# Designing a minibinder against a DUF3158 family protein

The target is a DUF3158 family protein from Comamonadaceae, possibly just one domain of it.

Target sequence: MKGERMKGSVEKGLAKPIGSEHAVNHVLWARRAAEDQACQNRIDAKALTGRGTLAHLRQQVATLDAAVLDMRELAAKSKSVIGLRAYLVVHQRSHSGYMFLRWRERSSSRHLPWEEAERLDHGSRQLNEWCRSASRLAQEINARHLSAREAIKRIRDQVDQSEPFMFPRSPISV

Starting binder, a 75-residue minibinder: MKVVKIYEFRIRGKDITVKVLEREDGRAAFRFRYRGKTFEFRFNTKVEHLPDEDIIYLLVREIVYEVDEEVDEEQ

Folding the sequences together gives this model.
Amino acid sequence: MKGERMKGSVEKGLAKPIGSEHAVNHVLWARRAAEDQACQNRIDAKALTGRGTLAHLRQQVATLDAAVLDMRELAAKSKSVIGLRAYLVVHQRSHSGYMFLRWRERSSSRHLPWEEAERLDHGSRQLNEWCRSASRLAQEINARHLSAREAIKRIRDQVDQSEPFMFPRSPISV
Amino acid sequence: MKVVKIYEFRIRGKDITVKVLEREDGRAAFRFRYRGKTFEFRFNTKVEHLPDEDIIYLLVREIVYEVDEEVDEEQ
Repeated sequence: MKGERMKGSVEKGLAKPIGSEHAVNHVLWARRAAEDQACQNRIDAKALTGRGTLAHLRQQVATLDAAVLDMRELAAKSKSVIGLRAYLVVHQRSHSGYMFLRWRERSSSRHLPWEEAERLDHGSRQLNEWCRSASRLAQEINARHLSAREAIKRIRDQVDQSEPFMFPRSPISV
Repeated sequence: MKVVKIYEFRIRGKDITVKVLEREDGRAAFRFRYRGKTFEFRFNTKVEHLPDEDIIYLLVREIVYEVDEEVDEEQ
């Protein structure tokens, strides 16, 4: 069963939302990852040139990786804001790996639908506005994750049609 | 870095050993060898939140195909 479908079509808010520090870290990570790759082995850079499917796949996996990090950071931030009556959690489907943010009511741990969470009165305008901004950002992150998952699924479907994939073997720990 | 998991994939009739690594800060990576080259992919997420095995397989598969195409074109 897929998680709740989020349709975040809007870019991140122009006001510095709670996630602005995270956006900077994402850019620095991307630069560092590219530098690490170049430093690590010039053969890797050569092997990664020239093919659209691999480049597209890498881009989508990077988007997925960043979205998961964004989810966890926003969820943690929501739990640290004093006075909020709800918090975000990362929900992960065990079989598909699909992940998404959703609200929980702090007093009951009940799942709150987006509209209900966005209407909560936290006792101050600042907290209410924080909640609404976080809710928009969470839905945007969910949409980014879902979009990357769907793109990777399309690539997988194309690959499976041309050649069967092999099941992985048992993991070995060190 | 330390190896925390090993996958054995079969791609184009070849057995590919992929090592999942934990970096010093707990973030994940995977590494494998193919045709005398070492390939590594680094993630920002920690090892316990590593992407699906199927995604790792797909990345490795596409790298293997890309490397093979480059070799064929050079011949």

Every structure and binding outcome here is a computed prediction rather than a measurement.

1. If the Tyr57→Glu variant were made, would it lose its grip on the target? No, its predicted grip stays about the same. Tyr57, in the binder's helix, only grazes the target's Met166, and glutamate finds no lasting partner. The binder settles a little differently: its His49 and Pro51 pick up the target's Val68 and Leu64, while its Arg61 slips off the target's Val159. These changes bring no net benefit, so the starting design stays.

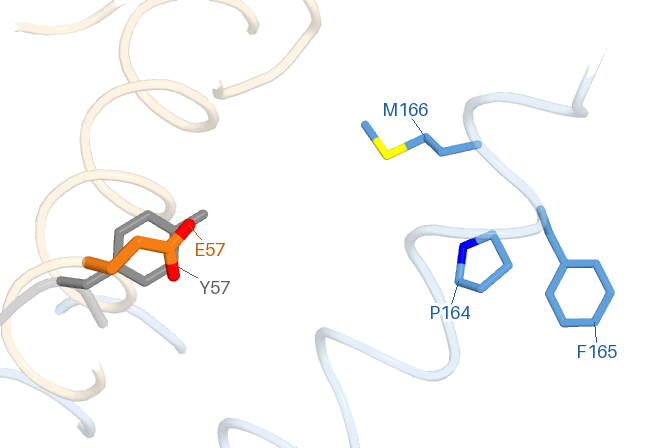
Tyr57→Glu near the target's Pro164, Phe165 and Met166, with the old side chain in gray, the new one in orange and target residues in blue. The close-ups each come from a single predicted structure, whose polar contacts are dashed; the text goes by what most predictions agree on, which may be fewer bonds.

2. Does Tyr65→Trp reduce the binder's affinity for the target? No, predicted affinity seems steady. From the binder's helix, the hydroxyl of Tyr65 hydrogen-bonds to the target's Glu163. Tryptophan lacks that hydroxyl and merely brushes the glutamate. The bond appears to be dispensable, perhaps because water can satisfy the same groups, but the substitution offers no gain and is set aside.

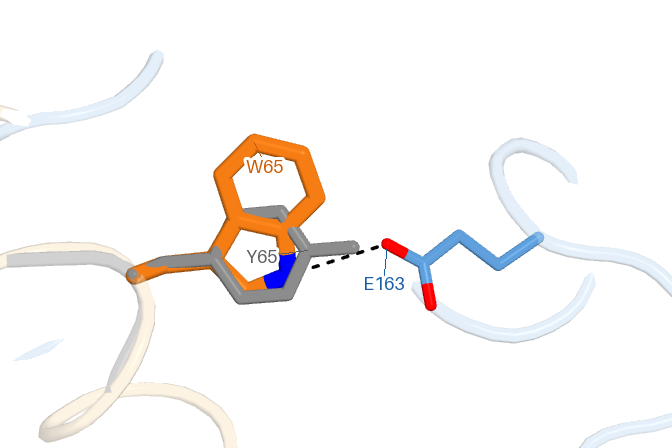
Tyr65→Trp beside the target's Glu163, with the old binder overlaid on the new pose.

3. What does Glu69→Asp do to binding? Binding is predicted to be essentially unchanged. Glu69 of the binder's helix makes only glancing contact with the target's Arg51, and aspartate, with the same charge on a shorter arm, has no consistent contact. The pose adjusts and some packing appears elsewhere, again including the binder's Pro51 against the target's Leu64, without improving the design. Glu69 stays.

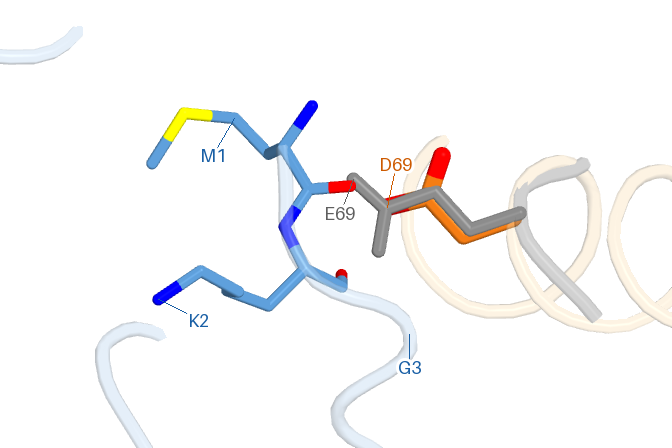
Glu69→Asp with the target's Met1, Lys2 and Gly3, the old binder overlaid on the new pose.

4. Would an Arg42→Tyr variant hold the target less tightly? No, its modelled hold is much the same. The binder's Arg42 lies on its fourth strand and scarcely reaches the target's Gln40. Tyrosine trades the positive charge for an aromatic ring, but the ring finds nothing to rest on steadily. The substitution is not carried forward.

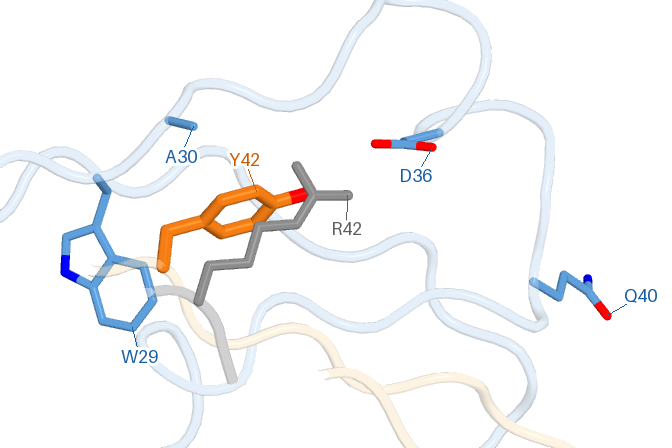
Arg42→Tyr near the target's Trp29, Ala30, Asp36 and Gln40.

5. Does Leu58→Asn lower affinity? Yes, predicted affinity falls sharply. Leu58 projects from the binder's helix into a patch formed by the target's Leu57, Ile155, Val159 and Arg156. Asparagine keeps only the contact with Arg156, and as the pose shifts, the binder's Arg61 leaves the target's Glu163 to pair with Asp160. The likely problem is that a small polar amide cannot stand in for leucine against such a greasy surface. Leu58 is retained.

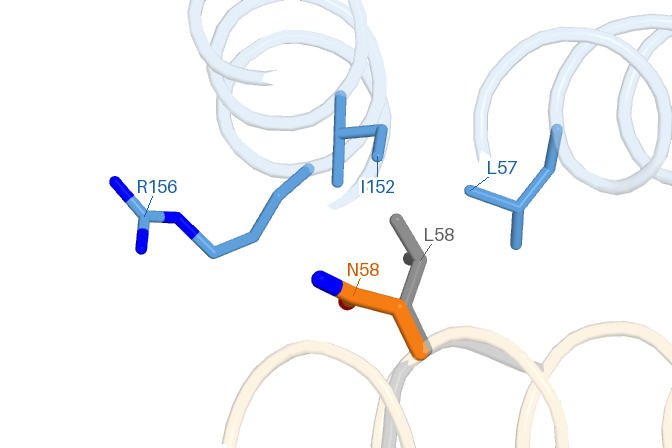
Leu58→Asn among the target's Leu57, Ile152 and Arg156, with the old binder overlaid on the new pose.

6. How does binding respond to Glu40→Ala? The prediction shows little change. Glu40, on the binder's fourth strand, only skims the target's Gln40, and alanine is just as loosely associated with the target's Arg42. Removing both the charge and most of the side chain at no clear cost suggests that this position contributes little. The starting design remains the best design so far.

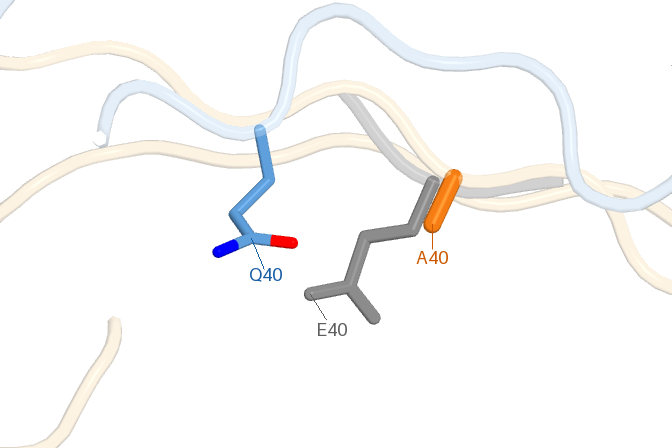
Glu40→Ala near the target's Gln40.

7. If the Arg42→Lys variant were made, would its grip loosen? No, the computed grip holds about level. Where the original arginine on the fourth strand hardly meets the target's Gln40, lysine lies against the target's own Arg42. That adds packing but also brings like charges together, and the effects may cancel. As with tyrosine in round 4, this binder position seems tolerant, and the arginine stays.

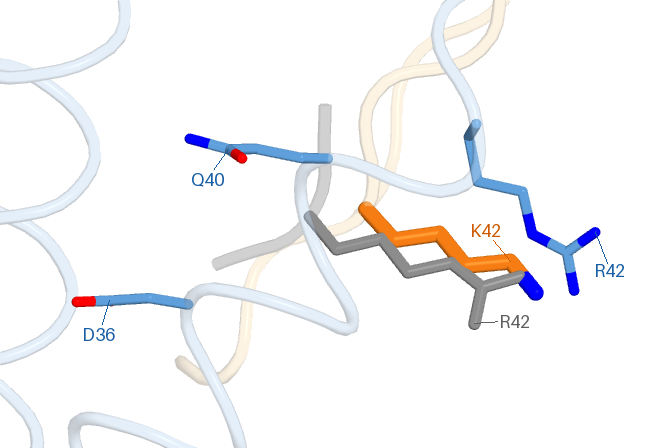
The binder's Arg42→Lys near the target's Asp36, Gln40 and Arg42.

8. Does Arg61→Pro cost the binder affinity? Yes, a large drop is predicted. Arg61, in the binder's helix, rests on the target's Val159 and forms a salt bridge with Glu163. Proline does neither and touches the target's Met166 instead. New hydrogen bonds form elsewhere in the shifted pose, but the binder's Asp52 loses its salt bridge to the target's Arg149, and its Ile55 comes away from Ile152. The missing charge is a plausible cause, and proline, which has no backbone NH to donate, may also disturb the helix. The substitution is dropped.

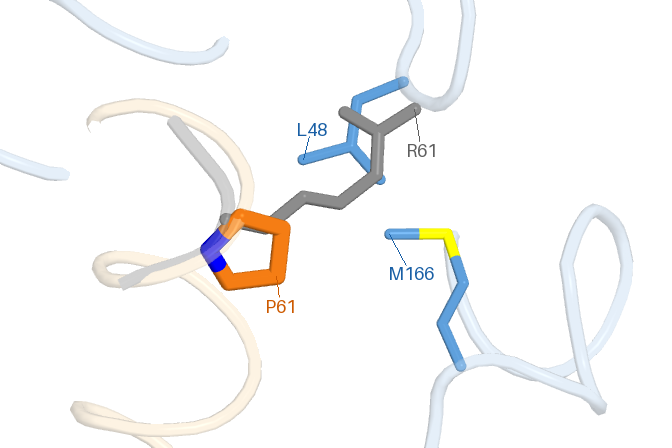
Arg61→Pro with the target's Leu48 and Met166, the old binder overlaid on the new pose.

9. What is the effect of Arg61→Trp on binding? Predicted binding is severely impaired. At the same helix position, tryptophan keeps the packing on the target's Val159, adds Leu54 and hydrogen-bonds to Glu163. However, a neutral ring cannot form a salt bridge, and the surroundings rearrange, with the binder's Ile63 losing the target's Leu54. Both proline and tryptophan remove the positive charge, which suggests that the pairing with Glu163 matters more than extra packing. Arg61 stays.

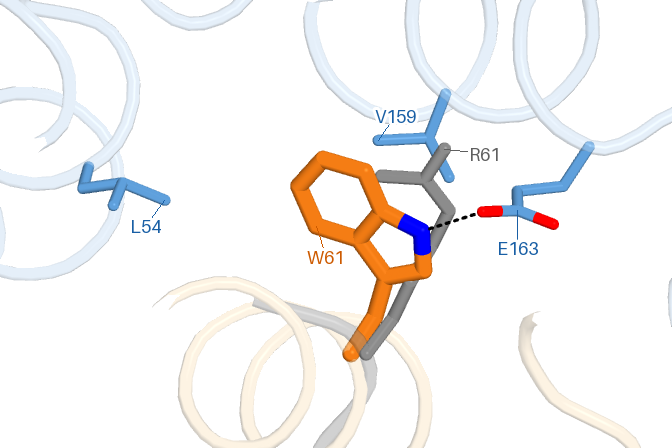
Arg61→Trp against the target's Leu54, Val159 and Glu163, with the old binder overlaid on the new pose.

10. Would an Asn44→Leu variant lose its grip on the target? No, its grip is predicted to tighten. Asn44 sits in the loop after the binder's fourth strand and hydrogen-bonds to the target's Asp65 through its backbone. Leucine preserves that bond and also lays its side chain against Asp65, Ala66 and Leu69 on a target helix. The gain probably comes from covering this partly nonpolar surface, which asparagine left unused. This variant becomes the best design so far and the base for the next round.

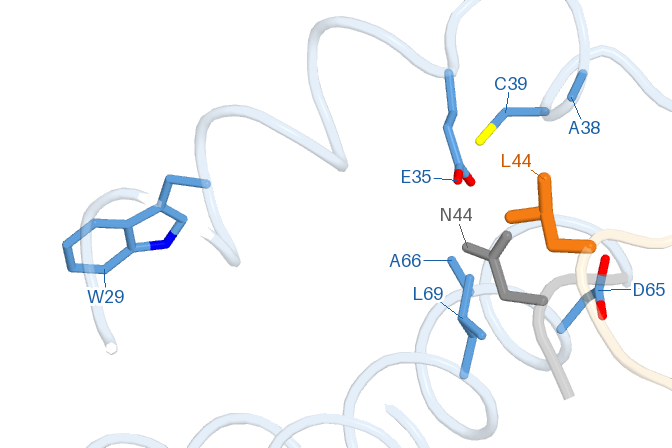
Asn44→Leu with the target's Asp65, Ala66 and Leu69, and Trp29, Glu35, Ala38 and Cys39 nearby.

11. Does Leu59→Trp reduce affinity? Yes, modelled affinity decreases steeply. Leu59, in the binder's helix, nestles against the target's Leu57, Arg58 and Val61. Tryptophan touches the very same residues, so the contacts alone do not explain the loss. One possibility is that the broad, rigid ring is too large for a space that suits leucine. The design keeps Leu59.

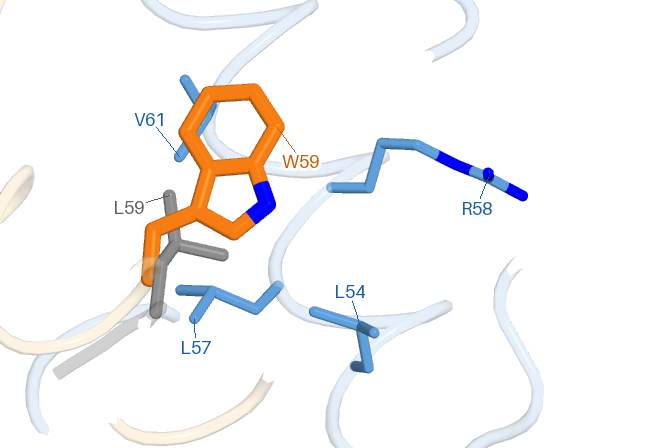
Leu59→Trp among the target's Leu54, Leu57, Arg58 and Val61.

12. How does binding fare with Leu58→Met? It is predicted to weaken, though less drastically than with asparagine in round 5. In the best design so far, this helix leucine leans on the target's Leu57 and Arg156. Methionine keeps both and reaches Ile155 too, so no lost contact accounts for the result. Taken together, the two substitutions suggest that the site prefers a nonpolar side chain and also cares about shape, with branched leucine fitting better than flexible methionine. Leu58 stays.

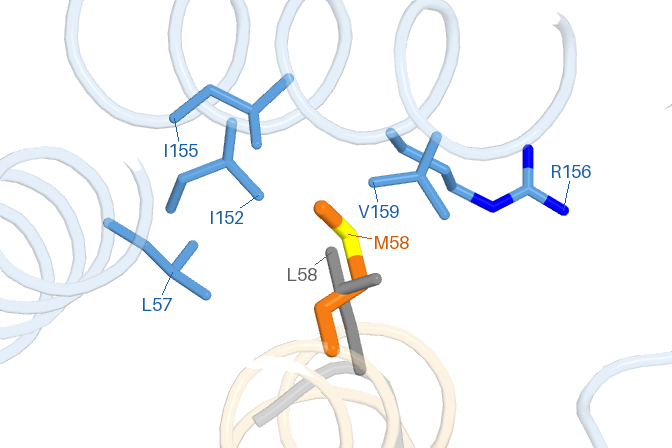
Leu58→Met among the target's Leu57, Ile152, Ile155, Arg156 and Val159.

13. If the Glu73→Thr variant were made, would its hold slacken? No, the expected hold is about the same. Glu73, at the far end of the binder's helix, forms a salt bridge with the target's Arg51 in the starting model, but has no stable contact in the best design so far. Threonine has none either. With apparently little to lose or gain here, the substitution is left out.

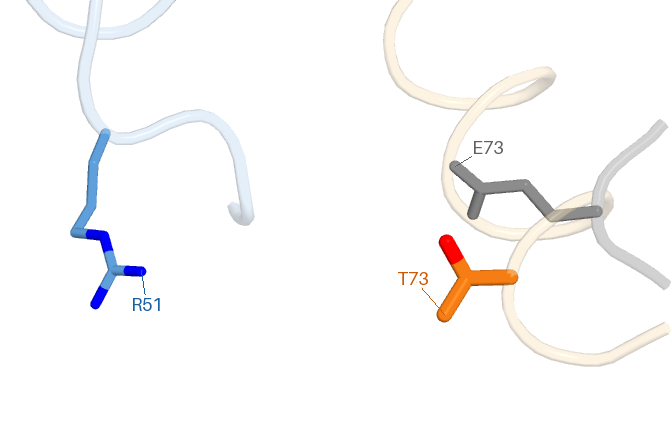
Glu73→Thr near the target's Arg51.

14. Does His49→Asp lower the binder's affinity? No, predicted affinity seems to increase. His49, in the loop leading to the binder's helix, lies against the target's Arg72 and hydrogen-bonds to it. Aspartate turns this into a salt bridge and also touches the target's Val68. Elsewhere, the binder's Pro51 settles onto the target's Leu64, and its Tyr65 stops packing against Glu163. Contacts with Val68 and Leu64 also appeared in rounds 1 and 3 without benefit, so the new charge pair is the likelier source of the gain. Asp49 joins Leu44 in the best design so far.

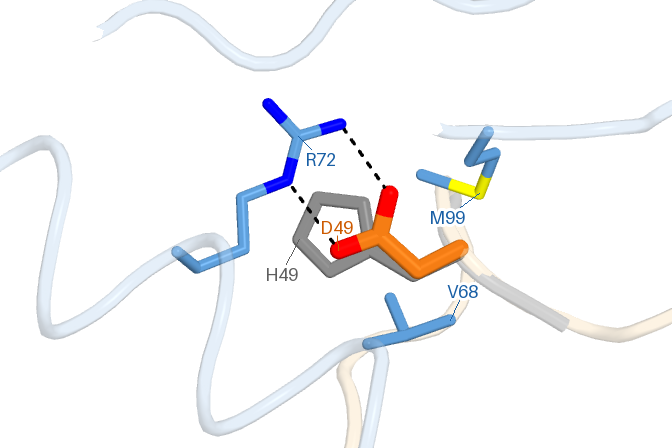
His49→Asp with the target's Val68, Arg72 and Met99.

15. What happens to binding with Ile63→Leu? Computed binding is essentially unchanged. Ile63 in the binder's helix presses against the target's Leu54, and leucine, equally large and nonpolar, does the same. The binder's Phe41 and Phe43 gain contact with the target's Arg58 and Val61, respectively, to no clear advantage. Either branching pattern seems acceptable, and Ile63 is kept.

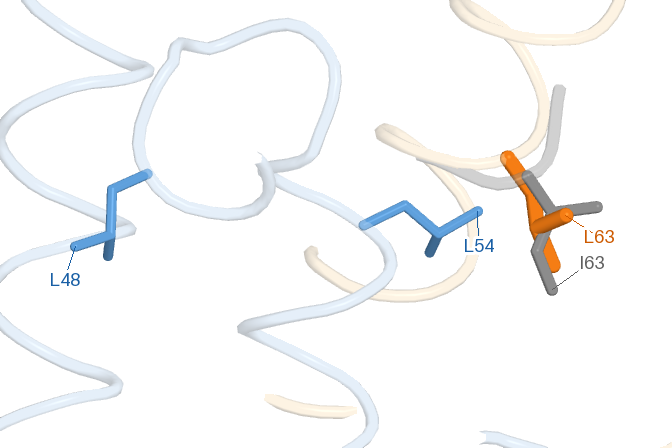
Ile63→Leu near the target's Leu48 and Leu54.

16. Would a Glu66→Gln variant lose grip on the target? No, its predicted grip stays roughly where it was. In the best design so far, Glu66 of the binder's helix lies against the target's Leu54 and no longer has the salt bridge to Arg51 seen at the start. Glutamine has nearly the same shape and preserves the packing, which suggests the charge is doing little. The substitution is not adopted.

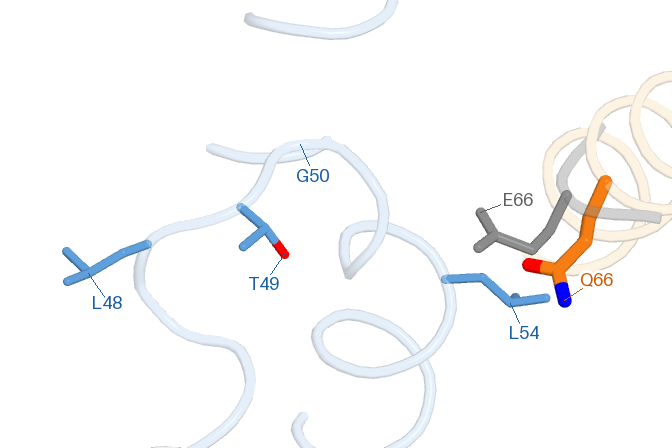
Glu66→Gln near the target's Leu48, Thr49, Gly50 and Leu54.

The best design overall carries Asn44→Leu/His49→Asp. It is predicted to bind far better than the starting design, and its interface is modelled with confidence.

Final sequence: MKVVKIYEFRIRGKDITVKVLEREDGRAAFRFRYRGKTFEFRFLTKVEDLPDEDIIYLLVREIVYEVDEEVDEEQ

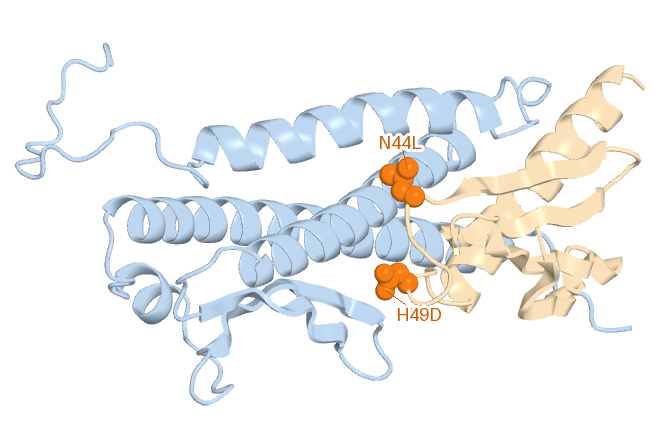
The whole final complex, with the target in pale blue, the binder in pale orange and the Asn44→Leu/His49→Asp side chains as orange spheres.

So what does this target want from a binder? The predictions favor close-fitting nonpolar side chains against its helices. Binder positions 58 and 59 do best with leucine among the residues tried, covering the target's Leu57 and Val61 and the neighboring Arg58 and Arg156. In the binder's loop, leucine at 44 adds packing on the target's Ala66 and Leu69, while Leu44 and Thr45 both hydrogen-bond to the target's Asp65. Position 63 can meet the target's Leu54 with either isoleucine or leucine.

Around that packing, the predictions favor complementary charges: aspartate at binder position 49 for the target's Arg72, and arginine at 61 for its Glu163. The final model also pairs the binder's Asp52 and Asp54 with the target's Arg149 and Arg156, and places the binder's Phe41, Phe43, Ile55 and Glu62 against the target, though none of these was varied.

The predictions argue against asparagine or methionine at binder position 58, a bulky ring at 59, and trading away the charge at 61 for proline or tryptophan. The substitutions tried at binder positions 40, 42, 57, 65, 66, 69 and 73 make little predicted difference. Touching more of the target is not enough in itself: the favored side chains are those that appear to match the shape and charge of the surface they meet.